Side-chain recognition between a minibinder and a pneumococcal epimerase

The surface that the binder covers on N-acetylneuraminate epimerase from Streptococcus pneumoniae is a patch of β-strands and loops, mostly near the end of the target chain, with helical segments at its rim. The 68-residue minibinder meets it with two helices, their adjoining loops and an extended C-terminal tail.

Target sequence: MFNIETQELFKKSDFPVSGRGQGLSVKYQNELYYLGGANNEAYLDGYKYSLKKDKWEKLEFELPSSVLGASSIQINESGLLILGGFNEIVYNKAVIDLATPGYREEYFSKGRDFFNWNRSMRILDLETGKVKIIANDERFALCGAGFLKTDNGYYVVSGECSPGRRTSDILLLEEEM

Starting binder: GREERFRRFVREMLEFIDEIFAEAGVELTEENRARLTRMARYQIGVALAYGLLDDDNFDPSKNRVLLQ

A model of the two together, with the target as the first chain:
């Protein structure tokens, strides 16, 4: 989930890691959590910001896989439902390879198999850092998708299905829990 | 210019998505509308920045609902 207002708040306080973007931001127990993100590499760690203390602290857990570019919904006090995101190994190699003059056109010509974006729908417990995979589908391998909880169920709206390629699909996912 | 085209494409994409949810009888909260706006701005912005989107190939009506 990307929130412009949350990004403005991060600009007002010293964020402890330079230049990260496209991570997940979520509020938990009056603290702002920032998970993952990337600059020259995709990160699996995270930080929390206490509004009361005006201070960032490193989280005591790490993610089992990247959430770079993923979408999320907080589904209860501590549960964060996560959809999609970059593969950190592929992302990190791409950062290196894109430094080669002329490689950019080749990079954008590659198919979805190469990018191997996360096809899991998963729940992160913000308290413990434990992650449970609840479904797998190739249509979940998206970055920047609209991810909505509604009275009809969960909707996954559009998003990139590979770098620079948008899907126009809207998926309705019925809650089975 | 580019900024006007960006704003127009975002608006048209969101209007078509609104029609889909209205036809489905789904009321969107302010939070869900904000999520859709951020998604649309990101997608249109990236596509324009990479030169992958223009007036000839932009088609907001391609969005479809797929049941699971």
């Amino acid at each position: 989930m990307f929130n412009i207002e949350t990004q403005e708040l991060f600009k007002k306080s010293d964020f402890p890691v330079s230049g990260r973007g496209q991570g997940l931001s979520v509020k938990y127990q009056n603290e702002l959590y920032y998970l993952g993100g990337a600059n020259n590499e995709a990160y699996l760690d995270g930080y929390k910001y206490s509004l009361k203390k005006d201070k960032w602290e490193k989280l005591e857990f790490e993610l089992p896989s990247s959430v770079l570019g993923a979408s999320s919904i907080q589904i209860n006090e501590s549960g964060l439902l996560i959809l999609g995101g970059f593969n950190e190994i592929v992302y990190n190699k791409a950062v290196i390879d894109l430094a080669t003059p002329g490689y950019r056109e080749e990079y954008f010509s590659k198919g979805r198999d190469f990018f191997n974006w996360n096809r899991s729908m998963r729940i992160l417990d913000l308290e413990t850092g434990k992650v449970k995979i609840i479904a797998n589908d190739e249509r979940f391998a998206l970055c920047g998708a609209g991810f909505l909880k509604t009275d009809n169920g969960y909707y996954v709206v559009s998003g990139e299905c590979s770098p620079g390629r948008r899907t126009s699909d809207i998926l309705l996912l019925e809650e089975e829990m | 210019g580019r900024e006007e085209r960006f704003r127009r494409f975002v608006r048209e994409m969101l209007e078509f998505i609104d029609e889909i949810f209205a036809e489905a009888g789904v009321e969107l909260t302010e939070e869900n509308r904000a999520r859709l706006t951020r998604m649309a701005r990101y997608q249109i912005g990236v596509a324009l920045a990479y030169g992958l989107l223009d007036d000839d190939n932009f088609d907001p009506s391609k969005n479809r609902v797929l049941l699971q």

All the structures and binding outcomes described here come from computation, and none has been measured. Each round makes a pair of substitutions in the incumbent, the best binder so far, and compares the result with it. Residues belong to the binder unless identified as the target's.

Round 1. V26W changes a valine in the loop between the helices, resting against target T150, N152 and Y155. N63W changes a tail asparagine that hydrogen-bonds to the backbone of target S168. Predicted affinity worsens, and the starting design remains the incumbent. W63 trades the hydrogen bond for a broad contact with target V157, S158, S168 and I170, while W26 keeps only target Y155. The indole may be too large for the valine's niche, though the two effects are not separated.

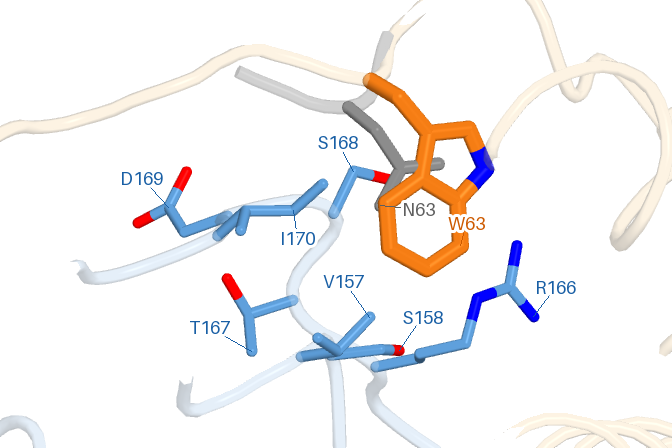
N63W beside target V157, S158, S168 and I170, with the old side chain gray, the new one orange and target residues blue. Here and below, any dashes link polar atoms that lie close in one sampled model; a bond that most other predictions lack is treated as absent in the text.

Round 2. I17V shortens a first-helix residue that grazes target V157, and E31Y replaces a second-helix glutamate that brushes target M1. Think of the pair as a large downgrade to predicted binding; it is discarded. V17 now sits against target V157, and Y31 finds no lasting partner. These small changes in contact do not explain the loss.

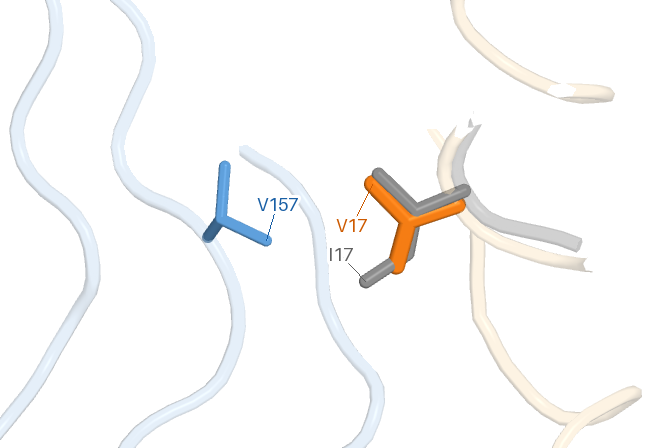
I17V next to target V157.

Round 3. N32H alters a second-helix asparagine that touches target L148 and hydrogen-bonds to the backbone of target K149. L66F alters a tail leucine that lies against target D169 and L171 and pairs its backbone with target I170 and L172. Versus the incumbent, this variant is predicted to bind about equally well, and it is not kept. H32 preserves the hydrogen bond and also reaches target T150. F66 touches only target I170, and the tail rearranges: R64 loses its backbone bonds and its salt bridge to target D169, while L67 takes over the pairing with target L172. Gains and losses may cancel.

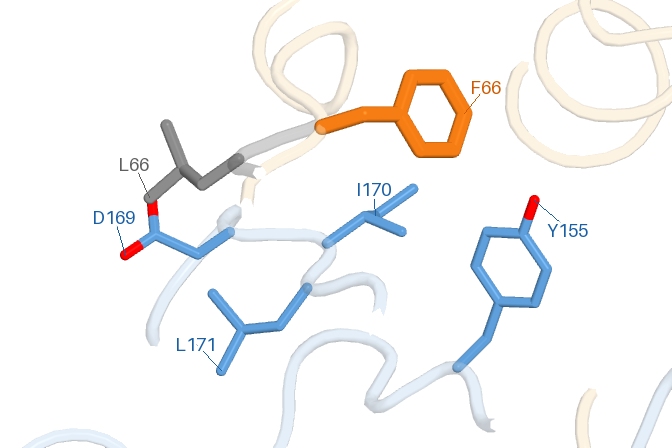
L66F among target Y155, D169, I170 and L171.

Round 4. F21M replaces the first-helix ring that rests on target L148, Y155 and V157, and N32Y replaces the asparagine bonded to target K149. Modelled affinity falls sharply, and the incumbent stands. The variant has no reliably predicted placement on the target. Methionine may fill the hydrophobic patch less well than a flat ring, or tyrosine may be too long for a site that accepts histidine.

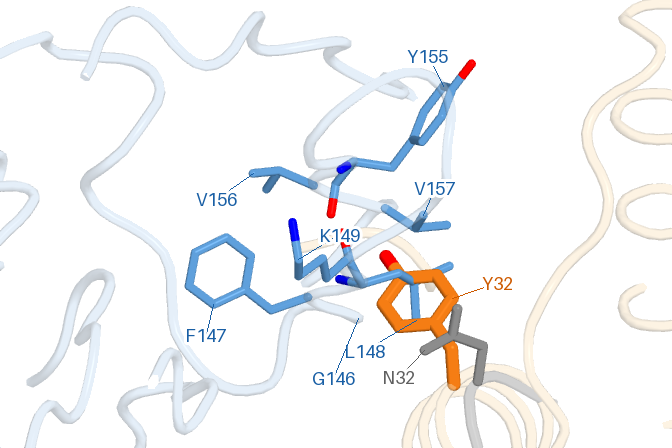
N32Y near target L148 and K149, with the variant laid onto the earlier design's pose.

Round 5. R35W removes a second-helix arginine that hydrogen-bonds to the backbone of target S72 and F147 and leans on target L148. D59W changes a loop aspartate at the fringe of target R166. The pair amounts to a downgrade in predicted binding and is dropped. W35 contacts target M1, G146 and L148 without the hydrogen bonds, W59 only skims target S168, and the binder shifts. Exposed backbone carbonyls probably suit arginine's several donors better than a bulky indole.

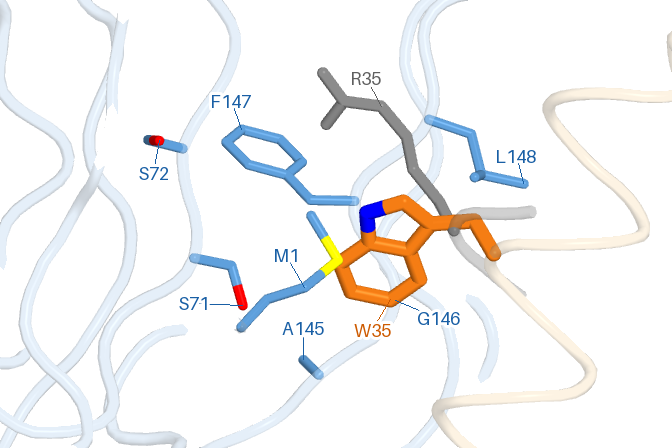
R35W with target M1, S72, G146, F147 and L148.

Round 6. R38I and Q43L both fall in the second helix, where R38 just reaches target N3 and Q43 lies against target G159 and R166. Against the incumbent, the variant is expected to be much the weaker binder and is set aside. No dependable complex emerges. Q43L is the likelier cause, since it puts a nonpolar group beside a loop rich in hydrogen-bonding partners, but R38I cannot be excluded.

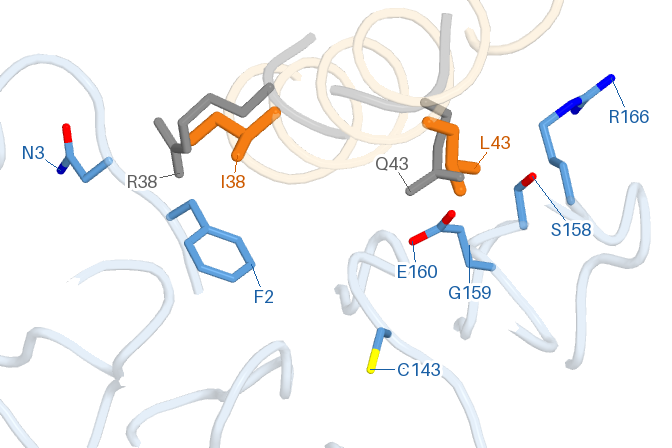
Q43L and R38I near target N3, G159 and R166, with the variant superimposed on the earlier design's pose.

Round 7. N32F puts a phenyl ring in place of the asparagine bonded to target K149, and L67I changes a tail leucine touching target L172. Computed affinity worsens greatly, so neither is retained. The binder's position becomes uncertain. Phenylalanine is large and has no side-chain hydrogen-bond donor, which plausibly matters more than exchanging leucine for its isomer.

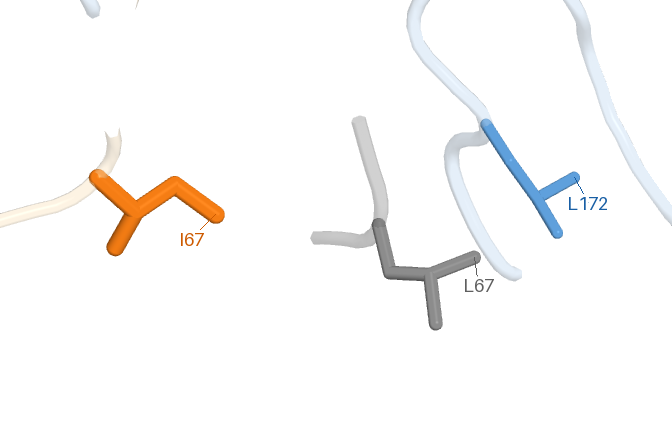
L67I beside target L172, with the variant laid onto the earlier design's pose.

Round 8. R38Y changes the arginine on the outskirts of target N3, and Y50M changes a second-helix tyrosine that meets target R104 and F108. Think of these as neutral for predicted binding; the incumbent is unchanged. Y38 settles against target F2, and M50 keeps target F108 while exchanging target R104 for G164. This rim of the site appears to accept either a ring or a flexible hydrophobic chain at position 50.

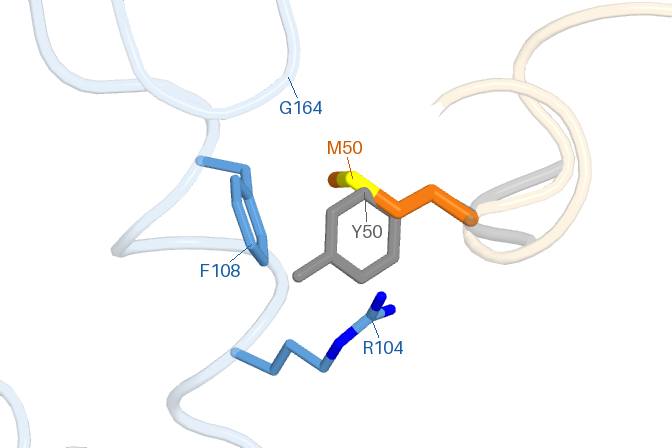
Y50M with target R104, F108 and G164.

Round 9. Y42D replaces a second-helix tyrosine lying against target G144 and E160, while N63W again replaces the asparagine bonded to target S168. The variant is predicted to match the incumbent and is not adopted. D42 makes no persistent contact, and W63 covers the same patch as in round 1. Either the tyrosine contributes little or the tryptophan compensates for its loss. Both readings point to V26W as the likelier liability in round 1.

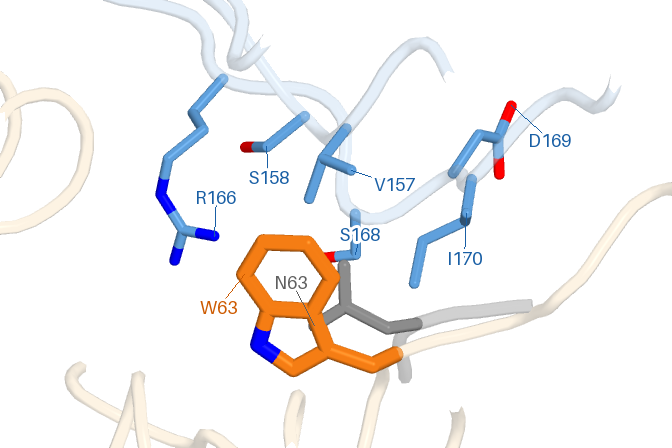
N63W against target V157, S158, S168 and I170.

Round 10. L36D changes a second-helix leucine seated on target L148 and V157, and L66A trims the tail leucine beside target D169 and L171. Predicted affinity drops steeply, and the pair is rejected. The model cannot place the variant with confidence. A carboxylate on a hydrophobic patch would give up its water without gaining a partner, which makes L36D the natural suspect.

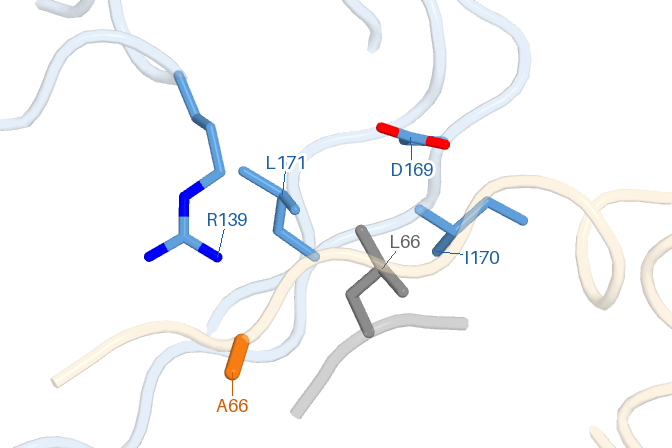
L66A near target D169, I170 and L171, with the variant superimposed on the earlier design's pose.

Round 11. L36N and L66M revisit the same leucines, one on target L148 and V157, the other beside target D169 and L171. This is a major downgrade to modelled binding, and the incumbent stays. Again no trustworthy binding geometry appears. Since methionine is a mild replacement for leucine, the inference is that position 36 tolerates polarity poorly even without a charge.

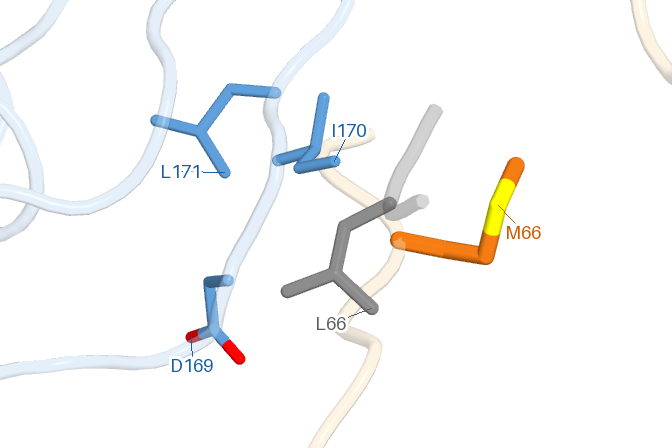
L66M near target D169, I170 and L171, with the variant laid onto the earlier design's pose.

Round 12. F21H changes the ring on target L148, Y155 and V157, and L67F enlarges the leucine against target L172. Compared with the incumbent, the variant is predicted to bind far more weakly and is not kept. Its docking is unresolved. Histidine is flat but smaller and more polar than phenylalanine, so it probably suits this nonpolar patch badly, although L67F may share the blame.

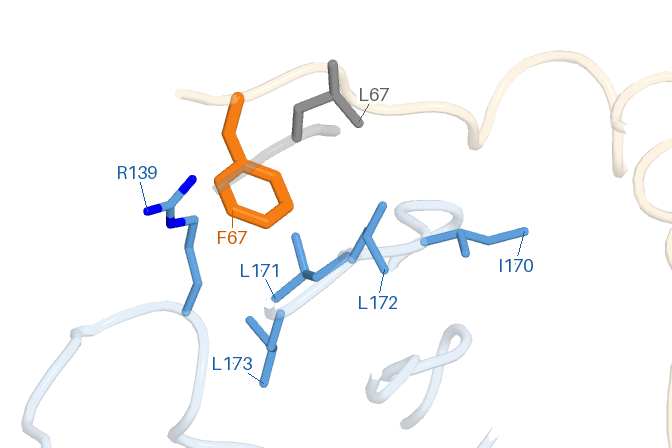
L67F among target R139, L171, L172 and L173, with the variant set on the earlier design's pose.

Round 13. N32Y again replaces the asparagine bonded to target K149. R64K changes a tail arginine that forms a salt bridge with target D169 and backbone bonds with target S168 and I170. Expected affinity is greatly reduced, and both are discarded. No convincing complex is found. Lysine retains the charge, whereas every variant with a six-membered ring at position 32 has fared this way, suggesting that space there is limited.

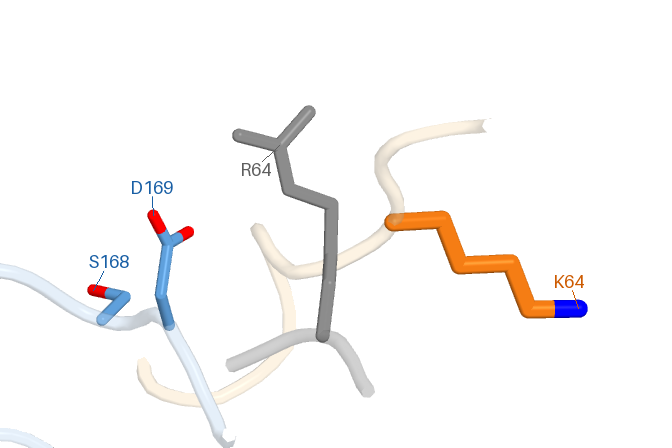
R64K beside target S168 and D169, with the variant laid onto the earlier design's pose.

Round 14. N63F replaces the asparagine bonded to target S168, and L66A shortens the leucine beside target D169 and L171. Think of the pair as an upgrade to predicted binding; the variant becomes the incumbent. F63 lies across target S158, S168 and I170, A66 keeps the backbone bond to target I170, and Q43 gains one to target G144, as it does in some weaker variants. Burial of the new ring is a plausible source of the gain, though neither substitution is tested alone. The tolerance of alanine here also implicates L36D in round 10.

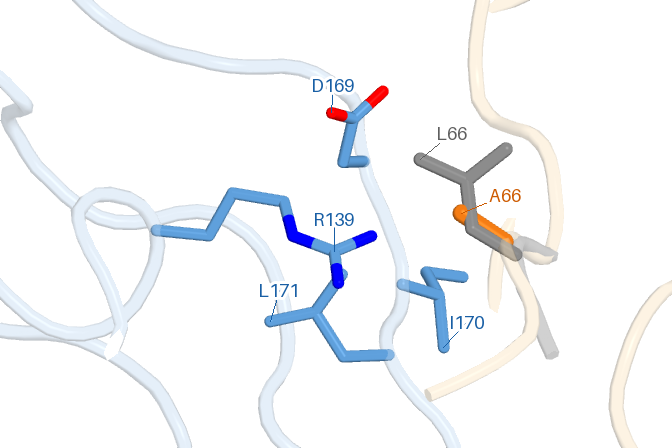
L66A with target R139, D169, I170 and L171.

Round 15. I20E changes a first-helix isoleucine resting on target I170, and V26F enlarges the valine against target T150, N152 and Y155. Versus the new incumbent, this is predicted to be a far weaker binder, and it is dropped. The binder adopts a different pose, with E20 hydrogen-bonded to target Q22 and F26 against target N39. A charge on the hydrophobic face and extra bulk in the loop could each disfavor the original arrangement.

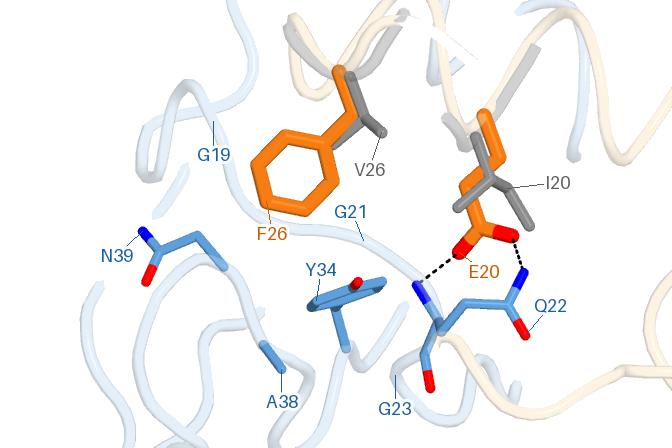
V26F and I20E near target Q22 and N39, with the old binder laid onto the new pose.

Round 16. M39H replaces a second-helix methionine spread over target A145, G146, V157 and S158. A66E changes the alanine whose backbone pairs with target I170. Modelled affinity worsens markedly, and the incumbent holds. H39 keeps the methionine's contacts and adds hydrogen bonds to the backbone of target G144, G146 and V157, while E66 brings its negative charge close to target D169. Repulsion, the cost of burying a polar ring, or both probably outweigh the added bonds.

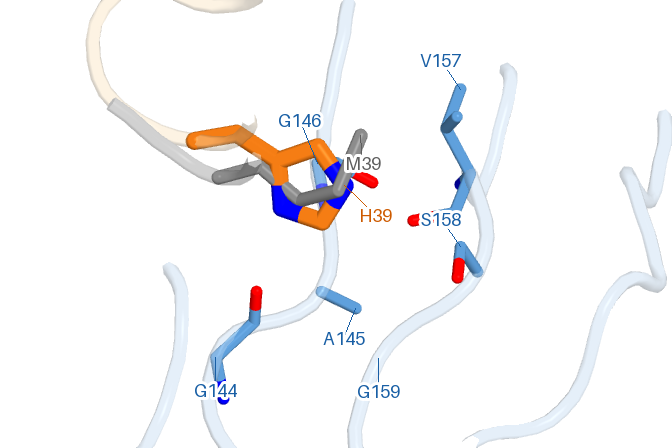
M39H among target G144, A145, G146, V157 and S158.

Round 17. V46A shortens a second-helix valine in glancing contact with target E160, and K62G removes a loop side chain that hardly reaches target S168. The pair is neutral for computed binding and is not carried forward. A46 has no stable contact, G62 stays marginal, and V26 slips off target N152. Neither original side chain seems to contribute much.

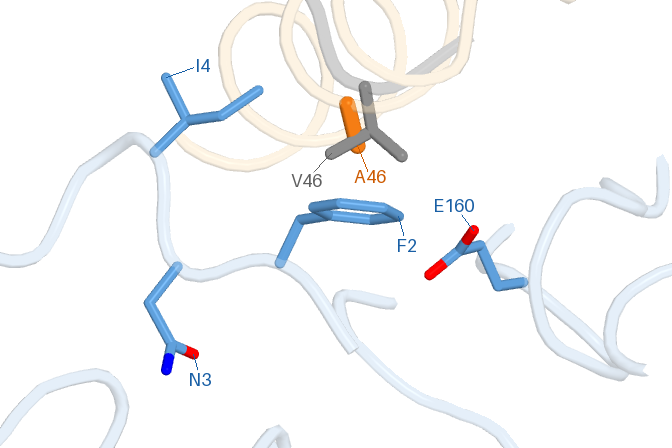
V46A near target F2, N3, I4 and E160.

Round 18. F16H changes a first-helix phenylalanine with no sustained target contact, and V46R lengthens the valine near target E160. Versus the incumbent, the variant is predicted to be the stronger binder, and it takes over. H16 remains clear of the target, while R46 lies along target E160 and forms a salt bridge with it. Nearby, Q43 gains a hydrogen bond to target S158, Y50 reaches target P163, and L52 reaches target R165. The charge pair is the likeliest explanation, although an indirect effect of F16H is possible.

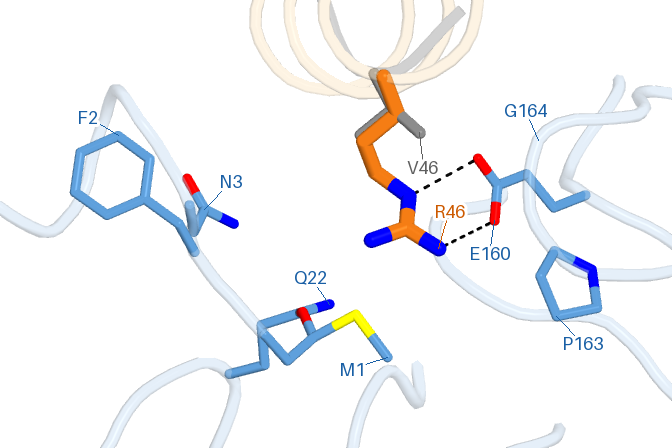
V46R with target Q22, E160, P163 and G164.

The best design overall is that of round 18, carrying F16H, V46R, N63F and L66A. It is predicted to bind far better than the starting design, with a confidently modelled interface.

Final binder: GREERFRRFVREMLEHIDEIFAEAGVELTEENRARLTRMARYQIGRALAYGLLDDDNFDPSKFRVALQ

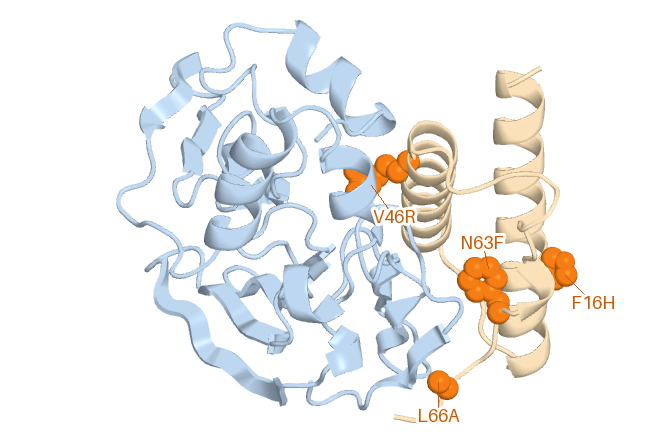
The whole final complex, with the target pale blue, the binder pale orange and side chains that differ from the start as orange spheres.

Because every substitution comes with a partner, the preferences of single positions remain inferences. The predictions favor a hydrophobic center, with I20, F21, L36 and M39 covering the patch around target L148, Y155, V157 and I170. At its border they favor a compact residue at 26, a modestly sized hydrogen-bond donor at 32, arginine at 35 facing the target backbone, and glutamine at 43 beside target G144 and S158.

Along the tail, the predictions favor backbone pairing with target S168 and I170 and a phenyl ring at 63, while alanine suffices at 66. The target's acidic residues are best met with positive charge, R46 at target E160 and R64 at target D169. Positions 42, 50 and 62 appear more forgiving. The changes to avoid are polar or charged groups in the hydrophobic center, large rings at 26, 32 or 35, and an acid next to target D169.